Client: What is the target, and where is its site?

Consultant: It is FliW, a flagellar biosynthesis protein from an unclassified Helicobacter. The site spans strands and loops, mostly near its N-terminus. All structures and binding effects here are computed predictions, not experimental findings.

Client: The target sequence is MIFEIVSPILGFEDIKVLELKKIDDFFVNITTNNGLSWTLVNPFVLRKYSFDIPLYAQILLDMQKDSSIEVYCMVVLQNPLEDSKVNFLAPLIFNMYNKKAIQVVFSSLDYPEFAKFQPLKEFVK

The starting nanobody, numbered sequentially, is QVQLVESGGGLVQAGGSLRLSCAASGFTFDDNVMYWYRQAPGKEREWVAAIDSDPSYAEYADSVKGRFTISRDNAKNTVYLQMNSLKPEDTAVYYCYVHDGDDYWGQGTQVTVSA

Computed backbone of the complex, before any changes:
Amino acid sequence: MIFEIVSPILGFEDIKVLELKKIDDFFVNITTNNGLSWTLVNPFVLRKYSFDIPLYAQILLDMQKDSSIEVYCMVVLQNPLEDSKVNFLAPLIFNMYNKKAIQVVFSSLDYPEFAKFQPLKEFVK
Amino acid sequence: QVQLVESGGGLVQAGGSLRLSCAASGFTFDDNVMYWYRQAPGKEREWVAAIDSDPSYAEYADSVKGRFTISRDNAKNTVYLQMNSLKPEDTAVYYCYVHDGDDYWGQGTQVTVSA
Repeated sequence: MIFEIVSPILGFEDIKVLELKKIDDFFVNITTNNGLSWTLVNPFVLRKYSFDIPLYAQILLDMQKDSSIEVYCMVVLQNPLEDSKVNFLAPLIFNMYNKKAIQVVFSSLDYPEFAKFQPLKEFVK
Repeated sequence: QVQLVESGGGLVQAGGSLRLSCAASGFTFDDNVMYWYRQAPGKEREWVAAIDSDPSYAEYADSVKGRFTISRDNAKNTVYLQMNSLKPEDTAVYYCYVHDGDDYWGQGTQVTVSA
């Protein structure tokens, strides 16, 4: 399933297209138009996770009242896996209806319970 | 064994058209996004187009948008690139690509657009 990137992703500003492949209930894989691939995690199965989508991102995603949205966070994989680090401050938001995607970066001042590098082991047994 | 075989390249004058084909085998074609890339002499390989497993969803590089059309026939395990209004800067080797656990590339087909 492919998505148009509607705003530059932090650190990967030349990406226009993502291919999303679901692995399981926790992990998804993305592949970019420049050939990079990385793993994301479903934050809602890890922790209580909510945020307000900024107005600019709602506009760029062309969000409708009843849009189907999926949210995933970037993971820096480690060995062992439970030491992997999740960035809860920079979710990727996917509009499943129109196939648009954006990354939003939040301030830890606005969301002090979120951090850039939180170990998976804090959220899984 | 994953195999991607491109065909349909050739020499064409500027403003002309070509249709490329990529025959695919050795993986579940219907579940995968299919891609076209190209590489001009002395340049890095660049993305051209992608088509979702649902053929109604396709994306294009800005340089080809409105001129090229990607399509697929899931019954034939084949992806196509219709190239219209060709320009000399479209001259390149065109590659079919899929990511399915690993990266798989075709051998490529040469497209040459003369002024």

Rank D52G+Y57G, in the binder's CDR2, against the start.

Consultant: The start has no reliable pose, so its contacts are unknown. It is predicted to bind more strongly than this mutant, which also lacks a dependable pose. Two glycines may leave the loop too flexible.

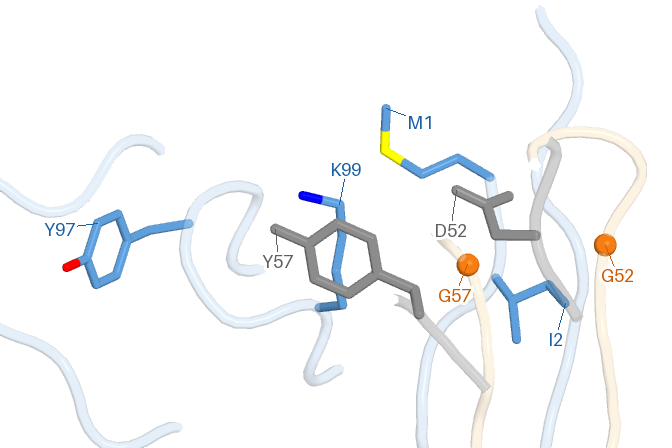
D52G+Y57G near target M1, I2, Y97 and K99, with old side chains gray, new ones orange and target residues blue. In every panel, a dashed line is a polar contact in that particular model; the text goes by what most predictions agree on, which may be fewer bonds.

Client: Tell me if Y35Q+D52K, in CDR1 and CDR2, compromises binding.

Consultant: Yes, in the prediction it does. It removes an aromatic ring and reverses a charge, but no trustworthy pose shows which matters.

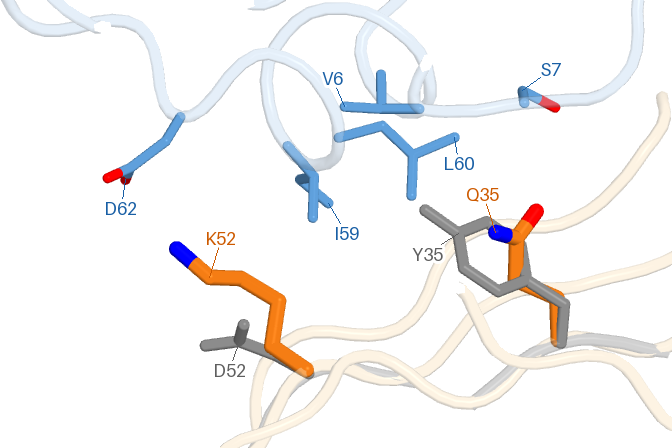
Y35Q+D52K near target V6, S7, I59, L60 and D62, with the old binder laid onto the new pose.

Client: Gain, loss or no change from N32H in CDR1?

Consultant: A predicted loss. Histidine is bulkier, but the placement is too uncertain to give a reason.

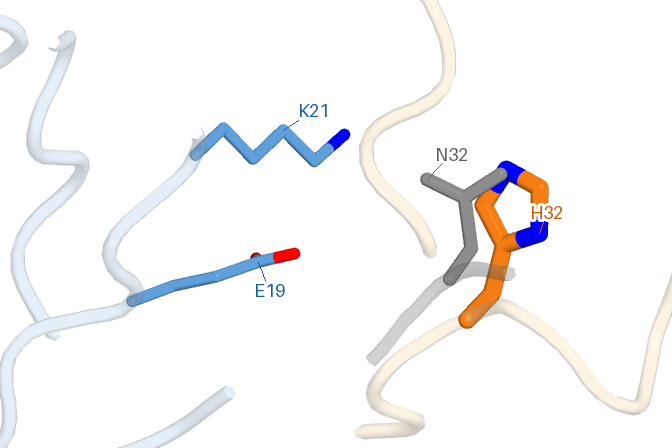
N32H near target E19 and K21.

Client: Is D52E+Y57I expected to increase affinity?

Consultant: No, a decrease is expected. The acid lengthens and the ring becomes a branched chain, with no settled contacts to interpret.

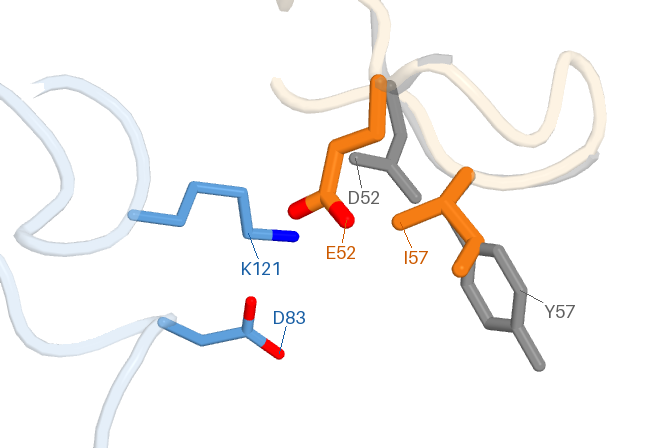
D52E+Y57I near target D83 and K121, with the old binder laid onto the new pose.

Client: What is the expected outcome of Y35F with A50V in CDR2?

Consultant: Probably diminished binding. A hydroxyl goes and bulk is added, and the pose remains unresolved.

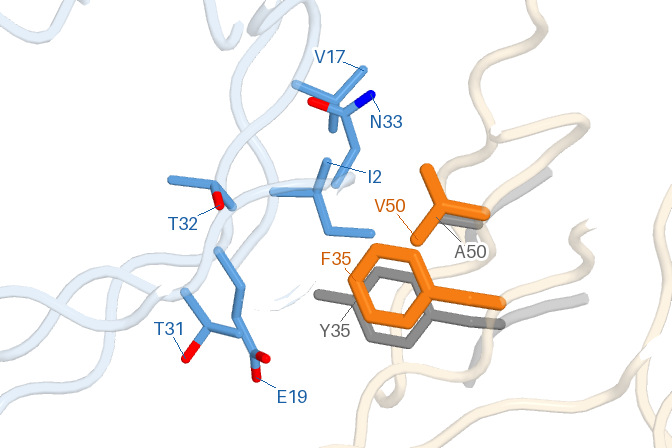
Y35F+A50V near target I2, V17, E19, T31, T32 and N33.

Client: Rank Y35H+D100E, in CDR1 and CDR3, against the start.

Consultant: The start is predicted to bind more strongly. Neither docks convincingly, so the cause is unclear.

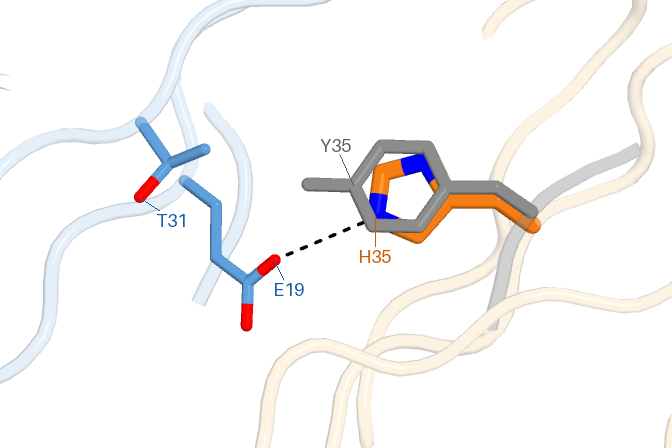
Y35H near target E19 and T31.

Client: Tell me if H99N in CDR3 compromises binding.

Consultant: It doesn't; predicted binding strengthens, and a credible pose appears. Binder N99 makes a backbone hydrogen bond to target K21 and also hydrogen-bonds to T31. The smaller amide may fit against these strands better than a ring. This becomes the best design so far.

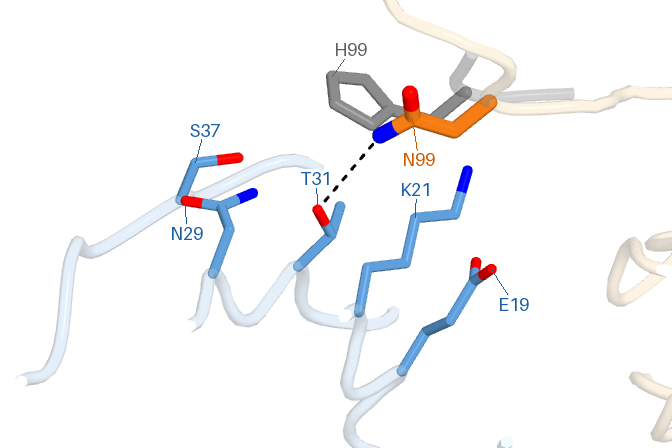
H99N near target E19, K21, N29, T31 and S37.

Client: Gain, loss or no change from D52S on that background?

Consultant: Binder D52 rests against target M1 and I2 and hydrogen-bonds to the I2 backbone. The prediction is a large loss, and the pose becomes unreliable. Serine, shorter and neutral, probably cannot replace the carboxylate as an anchor.

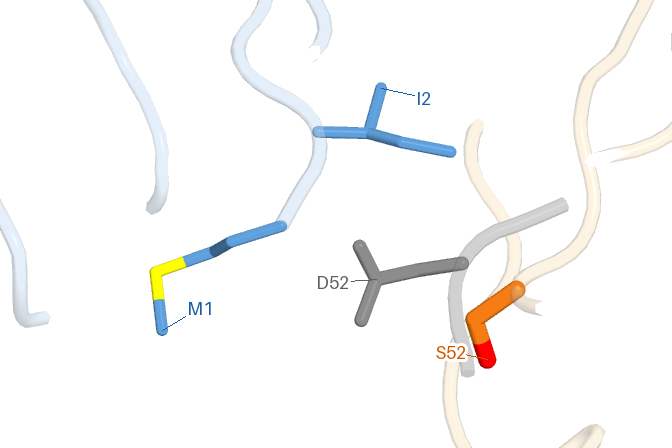
D52S near target M1 and I2.

Client: Is A50G expected to increase affinity?

Consultant: Binder A50 only grazes target I2. A decrease is expected, again with no dependable pose. So light a contact hardly explains this; the methyl may help hold the binder's own shape.

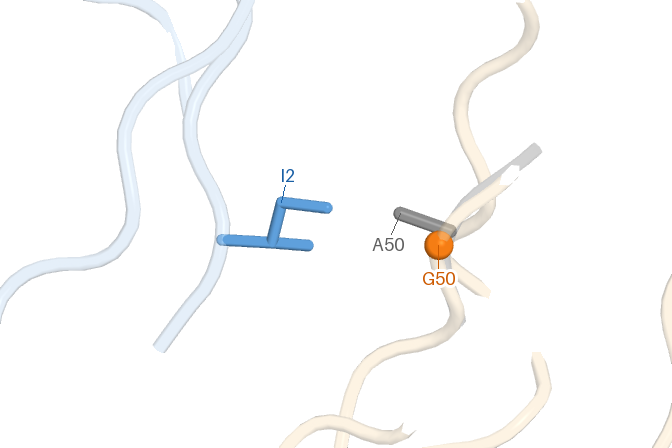
A50G near target I2.

Client: What is the expected outcome of S53E+E59Q in CDR2?

Consultant: Binder S53 has no lasting contact, while E59 lies against target V17 and E4, acid beside acid. Binding is probably greatly improved, and both substitutions carry forward.

E53 hydrogen-bonds to the target's M1 backbone, though it sits near the like-charged E19. Q59 packs against I2, E4 and V17, and binder D52 gains a salt bridge to target K99. A new bond and relief of repulsion at E4 could both help, but their shares cannot be separated.

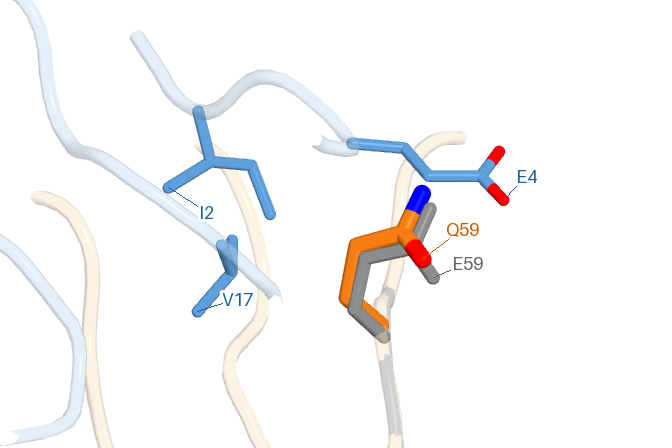
E59Q near target I2, E4 and V17.

Client: Rank V33A+Y57F against the best design so far.

Consultant: Binder V33, in CDR1, packs against target M1, I2 and E19, and Y57 against target K99. The mutant appears stronger in the prediction, so both substitutions stay.

A33 just brushes I2 and E19, F57 lies against N98 and K99, and binder E53 is no longer close to E19. Less bulk may let the loops settle away from that repulsion, or the plain ring may suit the target's loop better. Neither is isolated.

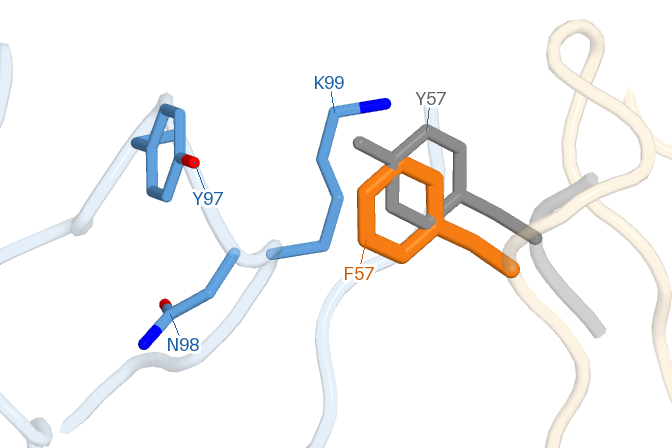
Y57F near target Y97, N98 and K99.

Client: Tell me if E53T+F57Y compromises binding.

Consultant: Binder E53 holds the target's M1 backbone, and F57 meets N98 and K99. Yes, predicted binding is badly compromised.

T53 makes no steady contact. Y57 keeps K99 and hydrogen-bonds to the target's Y97 backbone, but leaves N98. Threonine, like the original serine, may be too short to reach M1, though the tyrosine could share the blame.

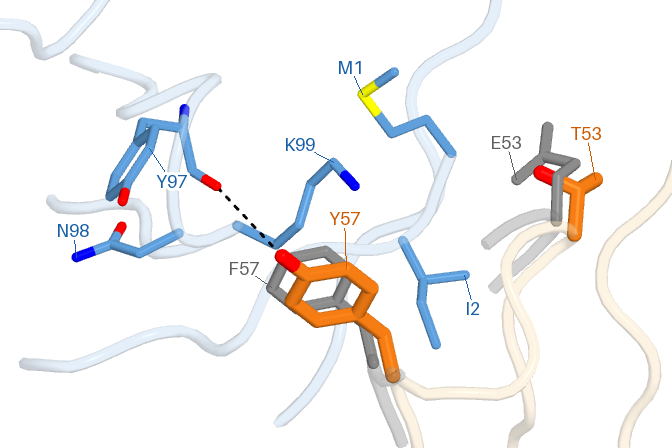
E53T+F57Y near target M1, I2, Y97, N98 and K99.

Client: Gain, loss or no change from D52L+F57Q?

Consultant: Binder D52 engages target I2 and K99, while F57 covers N98 and K99. A large loss is predicted, with no credible pose left. Leucine can form neither the hydrogen bond nor the salt bridge, and glutamine lacks the ring's flat surface. Either could matter.

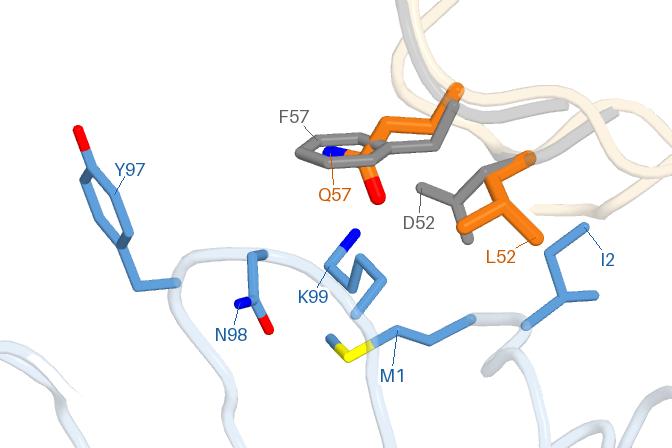
D52L+F57Q near target M1, I2, Y97, N98 and K99, with the mutant laid onto the earlier design's pose.

Client: Is A50V+N99T expected to increase affinity?

Consultant: Binder A50 skims target I2, and N99 both packs against K21 and bonds to it through the backbone. No, a decrease is expected.

V50 presses more closely on I2, while T99 keeps the backbone bond but loses the packing. Crowding at 50 or thinner contact at 99 may be responsible.

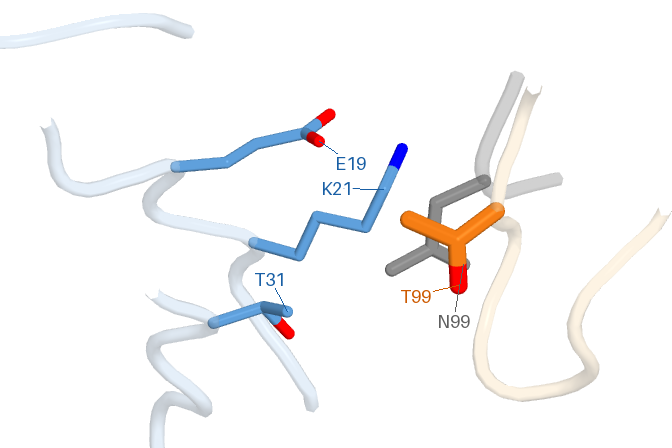
N99T near target E19, K21 and T31.

Client: What is the expected outcome of I51R in CDR2?

Consultant: Binder I51 scarcely meets target I2. Binding is probably greatly diminished. R51 touches I2 just as lightly, so contacts give no explanation. This position usually faces a nanobody's core, where a long, charged side chain could disturb the loop.

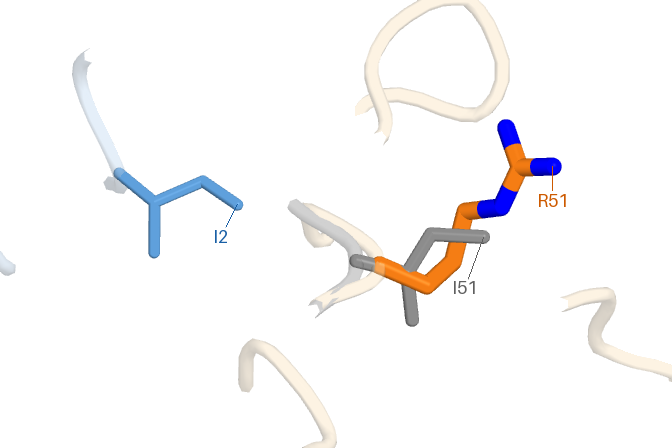
I51R near target I2.

Client: Rank Y35F+A50P against the best design so far.

Consultant: Binder Y35 packs against target E19 and hydrogen-bonds to it, and A50 grazes I2. The best design so far is predicted to bind far more strongly.

F35 still meets E19 but cannot hydrogen-bond. It packs against I2, as do binder P50 and A33. In the framework, Y37 loses its bond to the target's N33 backbone and W47 loses contact with K16. The missing hydroxyl, or proline distorting the strand, may shift the binder, and extra packing does not compensate.

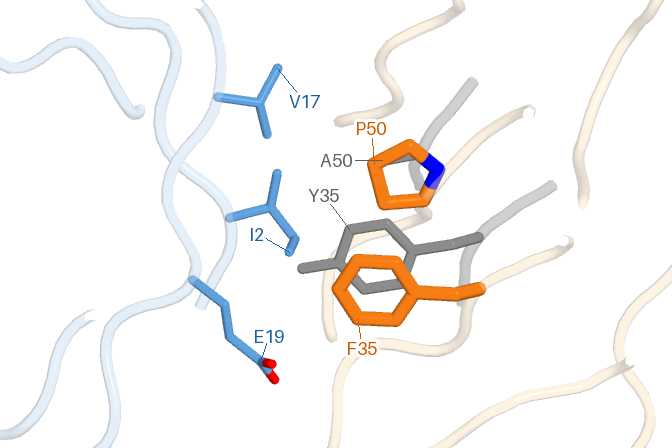
Y35F+A50P near target I2, V17 and E19.

Client: Which design is best overall?

Consultant: The one carrying V33A+S53E+Y57F+E59Q+H99N. Its predicted binding is far better than the start's, with moderate confidence in the interface. Its sequence is QVQLVESGGGLVQAGGSLRLSCAASGFTFDDNAMYWYRQAPGKEREWVAAIDEDPSFAQYADSVKGRFTISRDNAKNTVYLQMNSLKPEDTAVYYCYVNDGDDYWGQGTQVTVSA

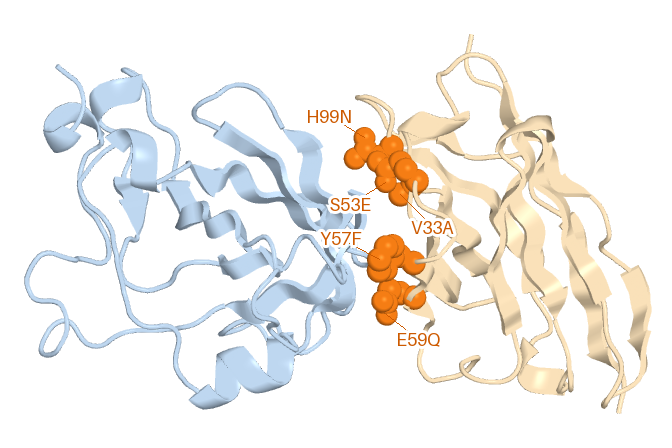
The whole final complex, with the target pale blue, the binder pale orange and side chains that differ from the start as orange spheres.

Client: What does this target want from a binder?

Consultant: The predictions favor acids at the target's N-terminus: binder D52 for the I2 backbone and K99, and E53 for the M1 backbone. They favor small amides at binder 32 and 99 beside target K21, and neutral Q59 against E4 and V17. Aromatics complete the interface, with binder Y35 bonding to E19, Y37 to the N33 backbone, W47 lying on K16, V17 and N33, and F57 on N98 and K99.

Alanine is favored at binder 33 and 50, and isoleucine at 51. The predictions argue against replacing D52, glycine at 50 or arginine at 51. Evidence from paired substitutions, which is less certain, also discourages an acid facing target E4, a short side chain at 53, losing the Y35 hydroxyl and adding bulk at 50.